# A nanobody against a Paenibacillus DUF2642 protein

## The starting interface

The starting design is a nanobody (VHH) set against the strands and neighbouring loops of a DUF2642 domain-containing protein from Paenibacillus.

Target sequence: MNSNQMFNYNVNQPFPHPPTSHHVVVHPVDPYVVETLKSMIGKYVVLETTRGRIDGCVVDSKPDHVILDVYGKKFFVRISEIVWIMPN

Starting nanobody: DVQLQESGGGSVQAGGSLTLSCTASGLISGNDVTGWYRQAPGKERELIATIFSGDSTYYKDSVQGRFIITRDNTGDNTKSTVTLQMNRLKPEDTAVYYCNTFDRRTRKNTWGQGTRVTVSS

Computed backbone of the complex, before any changes:
Amino acid sequence: MNSNQMFNYNVNQPFPHPPTSHHVVVHPVDPYVVETLKSMIGKYVVLETTRGRIDGCVVDSKPDHVILDVYGKKFFVRISEIVWIMPN
Amino acid sequence: DVQLQESGGGSVQAGGSLTLSCTASGLISGNDVTGWYRQAPGKERELIATIFSGDSTYYKDSVQGRFIITRDNTGDNTKSTVTLQMNRLKPEDTAVYYCNTFDRRTRKNTWGQGTRVTVSS
């Protein structure tokens, strides 16, 4: 499995906008994605990441990553690298 | 193919105990993730306990402290038995209980047929 890389994004908005004369740094949190992943604890999912697909059972989700059990190994997948989530 | 067989359901009085078993065969590894679900009449099926590949566990709040999930592998990595010990049972635990595991070959969840648990007050 290749490492996932993604450009940081500052806000959960449909379009980036130019900065004003005061810059605001926003740490991205996808609270609905986190809640969705937490609702799937103990369930098998397929994640499409920017670098490929991974199948696993959701162990937990933190604000910035999800933990999967993949055949006895834990994978810590950055939420910013997730394209979609498919429950099995 | 993975096949699951559930057993151990029945009727008990409130405060009693039951032990459910889920025997899986056809596994690629005997430590696959196994979950117990239940479905009460008129309700959706809900996950109540999981044992992960490394034998760590998850419990839904409504059963934590009362239910214990364990796994016993016989050294044959194509088989496992997962047990749900249910203690201090309450009438709201009345449901059909299902075990579930993920079949890696078909990429589909495999379900047992269900075993009924009835808890009378």

Numbering runs sequentially along each chain, not by an antibody scheme. Every structure and every change in binding here is computed, and none is confirmed by measurement.

In the nanobody's CDR2, F52 lies across target G42, C57, V58, V59 and D69, while S53 hydrogen-bonds to target D69. Binder Y58 rests on target I41, binder L47 and T50 on target G42, and V33 of CDR1 on target C57. In CDR3, F102 meets target Y44 and N88, R104 leans on target Y71, and R107 forms a salt bridge with target D55.

Each step makes substitutions in the running best, initially this design, and is compared with it. All substitutions are in the nanobody.

## CDR2 and CDR3 against the target's strands and loops

Step 1. What is G54R likely to do to binding?

Prediction: Likely diminish it greatly. Binder G54, in CDR2, only grazes target D69, and with arginine there the nanobody has no reliable placement. Although arginine could pair with aspartate, this spot may lack room for it or need glycine's flexible backbone.

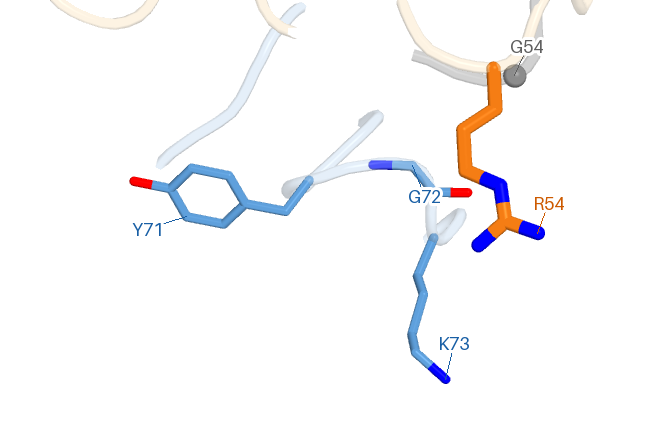
G54R beside target Y71, G72 and K73, with the old side chain gray, the new one orange and target residues blue. Here and below, any dashes link polar atoms that lie close in one sampled model; the text follows the consensus of the predictions, so the two can differ.

Step 2. Does T50I + F102Y cost us anything in binding?

Prediction: Yes, a great deal. Binder T50 sits on target G42, and binder F102 on target Y44 and N88. Both replacements are larger, so crowding is plausible, but the variant has no dependable pose to show which matters.

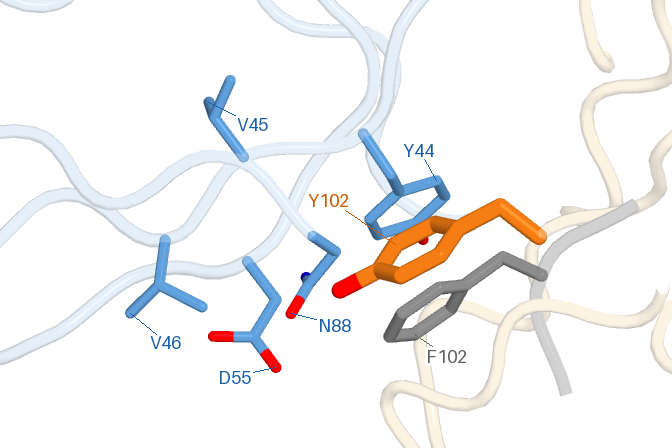
F102Y laid onto the earlier pose, near target Y44, D55 and N88.

Step 3. Is D103Q + K108E enhancing, neutral or detrimental for affinity?

Prediction: Detrimental. Neither CDR3 residue touches the target consistently, yet the variant's placement becomes uncertain. Contacts do not explain this, though the altered charges might disturb the loop's shape.

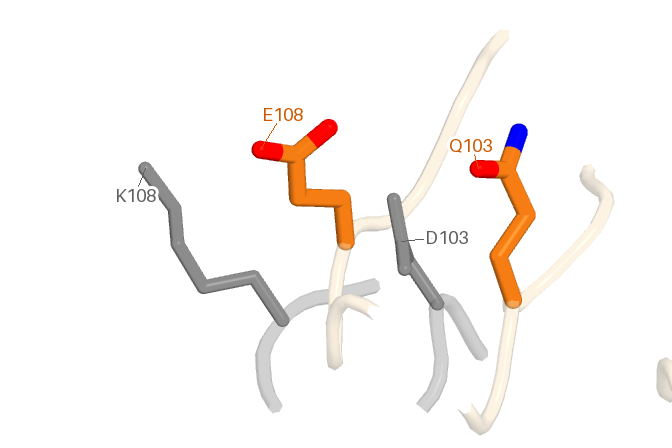
K108E and D103Q, with no target residue close enough to draw.

Step 4. What is the expected affinity change for F102I?

Prediction: An increase. Isoleucine keeps the contact with target Y44 and gives up target N88. Binder R107 now also packs against target Y44, and framework L47 reaches target I41. A compact, branched hydrophobe probably lets the surfaces settle together better than the ring does. F102I is carried forward.

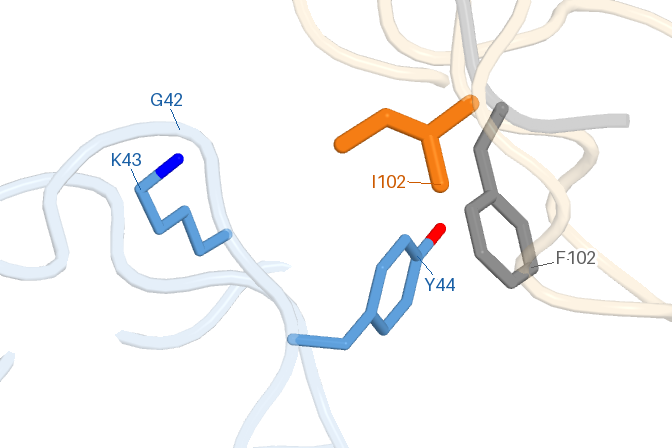
F102I near target G42, K43 and Y44, with the old binder laid onto the new pose.

Step 5. Is binding worse or better with Y58F + R104Q + R105D?

Prediction: Better. Binder R104 simply rests on target Y71, whereas Q104 adds hydrogen bonds to that residue, including its backbone, and to target D69. Binder D105 also hydrogen-bonds to target Y71, where R105 has no lasting contact. Binder F58 stays on target I41.

Nearby, binder N31 reaches target Y71, binder S53 bonds to the backbone of target G72, and binder I102 meets target K43, while binder V33 leaves target Y44. Shorter polar side chains seem to suit this target loop, but no substitution can take the credit alone. All three join the running best.

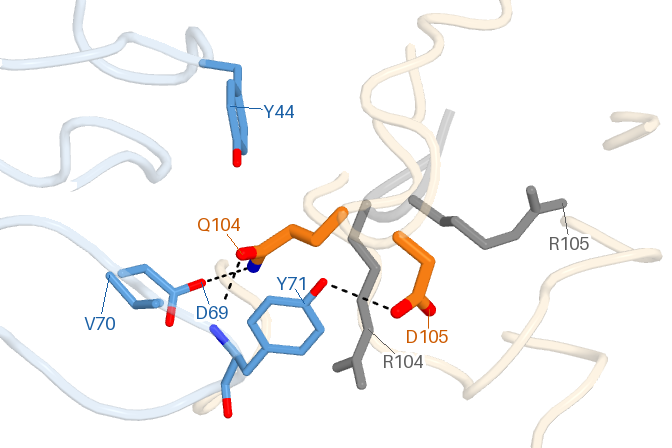
R104Q and R105D with target Y44, D69, V70 and Y71.

## The surface around target C57 and D69

Step 6. In brief, what is the effect of V33D + F52Y + R107I on binding?

Prediction: Strongly negative. No trustworthy pose remains. Binder V33 and F52 cover target C57, and the substitutions bring a charge and a hydroxyl to that largely nonpolar patch. Isoleucine also cannot reproduce binder R107's salt bridge to target D55 or its hydrogen bond to target Y44. Any of these could contribute.

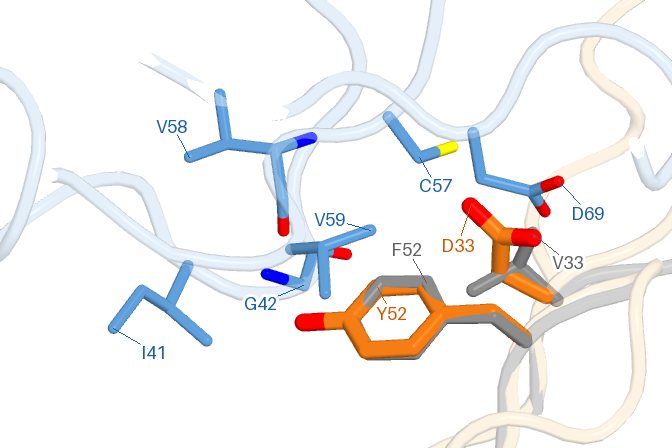
F52Y and V33D laid onto the earlier pose, near target G42, C57, V59 and D69.

Step 7. What is T50W + S53E + F58Y likely to do to binding?

Prediction: Likely diminish it sharply. The nanobody finds no convincing position. Tryptophan adds bulk where binder T50 just brushes target G42, and glutamate puts an acid where binder S53 bonds to target D69. Either seems a likelier cause than restoring the original tyrosine over target I41.

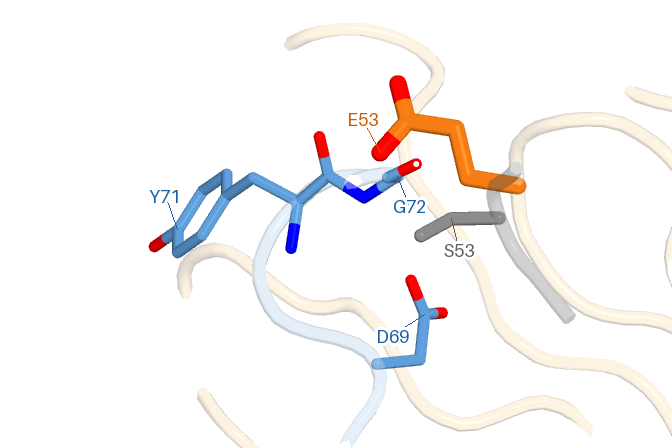
S53E laid onto the earlier pose, near target D69, Y71 and G72.

Step 8. Does S53P + F58L + D105E cost us any binding?

Prediction: Yes, heavily. Proline has neither a hydroxyl nor a backbone NH, so binder position 53 merely rests on target D69 and G72 without hydrogen bonds. Binder E105 likewise touches target Y71 without bonding to it. Binder L58 keeps target I41 and reaches target D60, but binder F52 slips off target G42, C57 and V58. The lost bonds and packing probably both count.

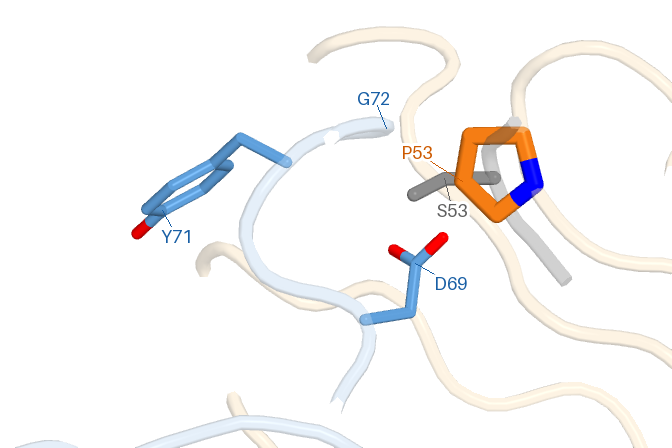
S53P with target D69, Y71 and G72.

## CDR1 and CDR3 around target Y44 and Y71

Step 9. How does N31E + R107N classify for affinity: enhancing, neutral or detrimental?

Prediction: Highly detrimental. Binder E31 still lies against target Y71. Binder N107 keeps its packing on target Y44 and its backbone bond to target N88, but loses the hydrogen bond to Y44 and the salt bridge to target D55. Binder Q104 also lets go of target D69. The missing salt bridge is a plausible cause, though it is not tested alone.

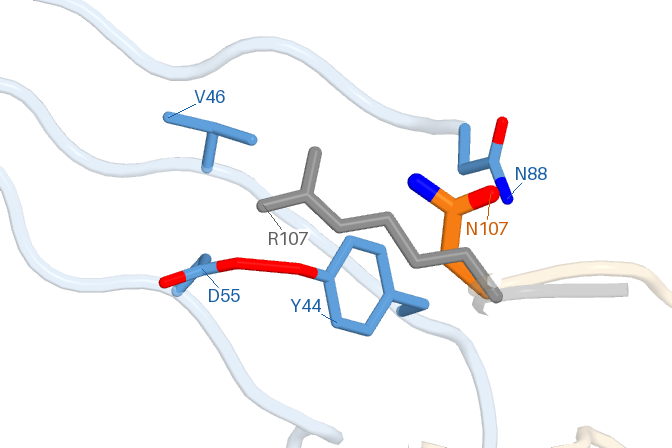
R107N with target Y44, V46, D55 and N88.

Step 10. What affinity change is expected for N31M + I102Y?

Prediction: A large decrease. Binder M31 drifts from target Y71, and binder Y102 holds only target Y44, losing isoleucine's contacts with target K43 and C57. Hydrogen bonds from binder Q104 to target D69 and binder R107 to target Y44 also disappear. Together with steps 2 and 4, this suggests that a ring fits poorly at position 102.

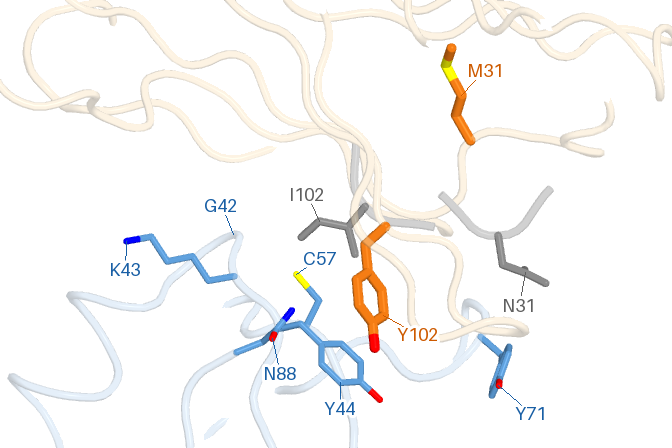
I102Y and N31M with target K43, Y44, C57 and Y71.

Step 11. Is binding worse or better with V33Y?

Prediction: Much worse. Tyrosine keeps valine's contact with target C57, reaches target Y44 and hydrogen-bonds to target D69. However, binder S53 loses its backbone bond to that same aspartate, binder L47 leaves target I41, and binder I102 leaves target K43. The large ring seems to make its contacts by displacing more useful ones.

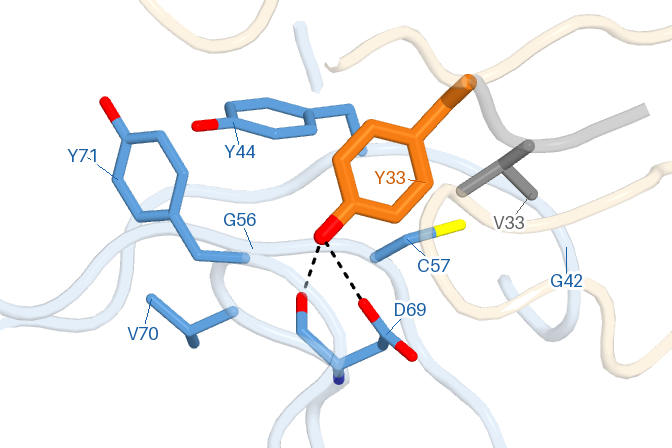
V33Y with target Y44, C57, D69 and Y71.

## The central patch and the loop at target Y71

Step 12. Briefly, what is the effect of F52W + G54H on binding?

Prediction: Very negative. Both substitutions enlarge CDR2, one over target C57 to V59 and the other beside target D69 and G72. No reliable pose emerges, and this step cannot separate their effects.

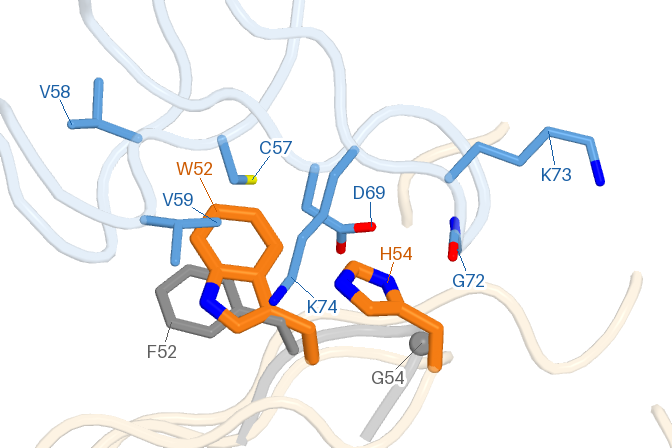
F52W and G54H laid onto the earlier pose, near target C57, V59, D69 and G72.

Step 13. What is N31W + S56T likely to do to binding?

Prediction: Likely enhance it. Binder N31 touches target Y71, while tryptophan spreads over both Y71 and target G72. Binder T56 packs against target K74, which serine only skims. The added nonpolar surface at these edges probably helps, even though binder Q104 loses its bond to target D69. Both substitutions are carried forward, their separate contributions unknown.

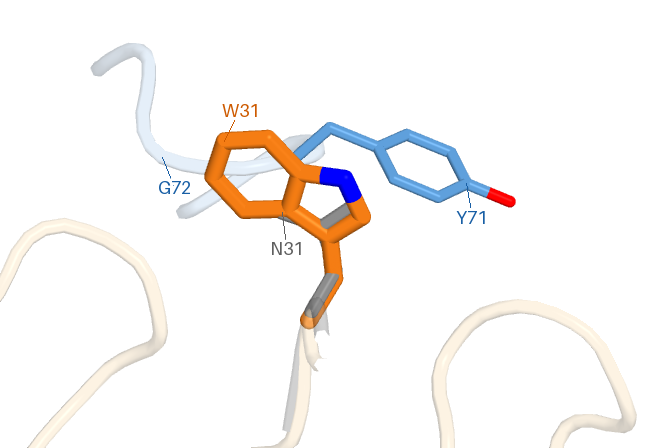
N31W with target Y71 and G72.

Step 14. Does F52I + T56Y cost anything in binding?

Prediction: Yes, a lot. The nanobody's placement is no longer dependable. Isoleucine may be unable to cover the patch from target G42 to V59 as the flat ring of binder F52 does, and tyrosine may be too large beside target K74.

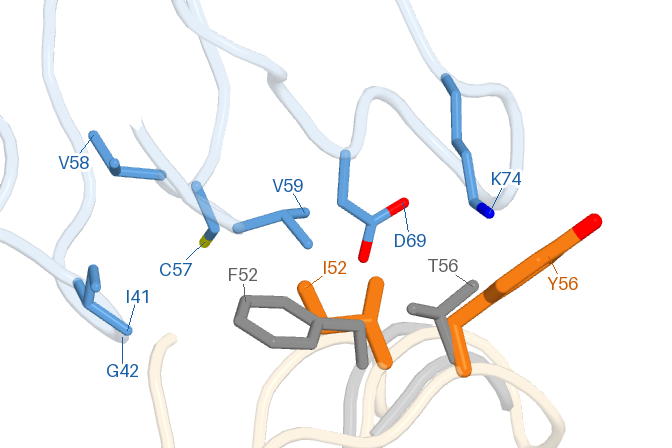
F52I and T56Y laid onto the earlier pose, near target G42, C57, V59 and K74.

Step 15. Is D105Y enhancing, neutral or detrimental for affinity?

Prediction: Detrimental. Binder D105 both packs against and hydrogen-bonds to target Y71, while tyrosine makes no lasting contact. Neighbouring Q104 also loses its backbone bond to target Y71, suggesting that the short aspartate helps hold this stretch of CDR3 in place.

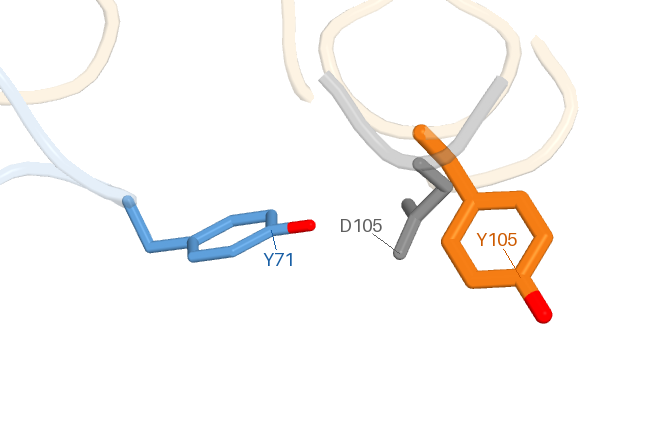
D105Y beside target Y71.

Step 16. What is the expected affinity change for S53T?

Prediction: A decrease. Threonine keeps serine's hydrogen bonds to target D69 and G72 and adds contact with target Y71. Binder T56 gains a bond to target K74, and binder Q104 bonds to target D69, but binder W31 leaves target G72. The extra methyl may nudge the tryptophan aside, though the contacts do not clearly explain the decline.

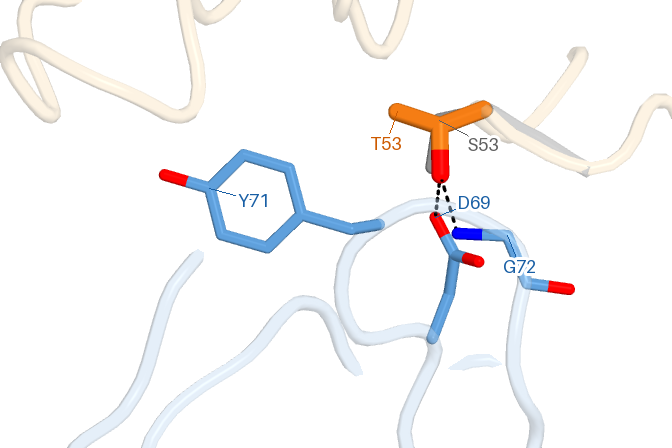
S53T with target D69, Y71 and G72.

Step 17. Is binding worse or better with S53D?

Prediction: Far worse. No credible pose remains. Serine's hydroxyl can donate a hydrogen bond to target D69 or the backbone of target G72. Charged aspartate cannot, and it probably repels D69, as glutamate may in step 7.

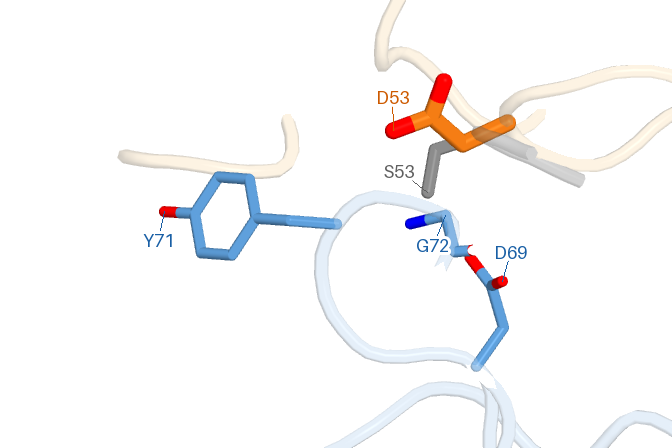
S53D laid beside target D69, Y71 and G72.

Step 18. In short, what is the effect of F52W on binding?

Prediction: Strongly negative. Even without the G54H of step 12, tryptophan leaves the nanobody with no reliable placement. The patch around target G42, C57 and V59 appears to fit phenylalanine closely, with little room for a larger ring.

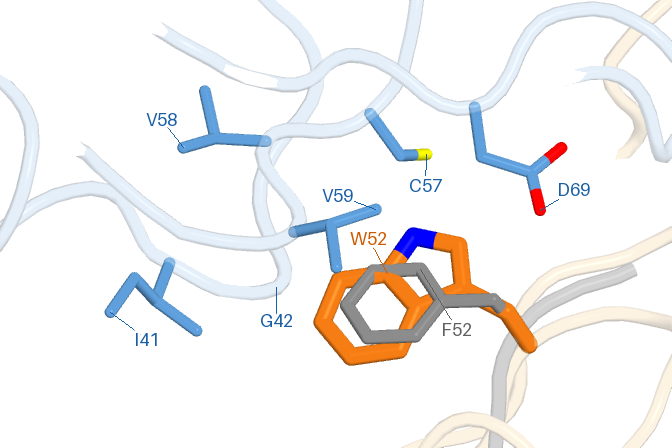
F52W near target G42, C57, V58, V59 and D69.

## The whole interface

The overall best is the design from step 13, carrying N31W + S56T + Y58F + F102I + R104Q + R105D. It is predicted to bind far better than the starting design, with a confidently modelled interface.

Final nanobody: DVQLQESGGGSVQAGGSLTLSCTASGLISGWDVTGWYRQAPGKERELIATIFSGDTTFYKDSVQGRFIITRDNTGDNTKSTVTLQMNRLKPEDTAVYYCNTIDQDTRKNTWGQGTRVTVSS

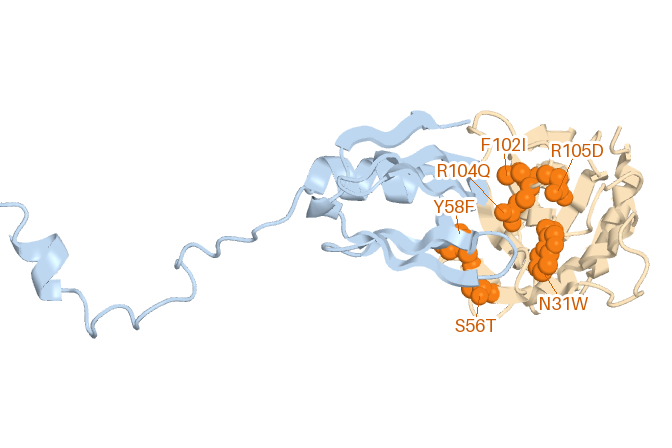
The final complex, with the target pale blue, the nanobody pale orange and the side chains that differ from the start as orange spheres.

The predictions favor a closely fitted nonpolar centre: binder F52 across target G42 and C57 to V59, small V33 on target C57, and branched I102 against target K43, Y44 and C57. Around it they favor specific polar partners, with binder S53 bonding to target D69 and G72, binder Q104 and D105 to target Y71, and binder R107 to target D55 and Y44. At the edges, the favored design lays W31 over target Y71 and G72, T56 against target K74, and L47 and F58 on target I41, although these residues are not tested singly.

The predictions disfavor larger rings at binder position 52, tyrosine at 33 or 105, an aromatic ring at 102, and arginine in place of G54. At position 53 they disfavor acids and even threonine's extra methyl. Added contacts alone do not bring better predicted binding when they unsettle their neighbours.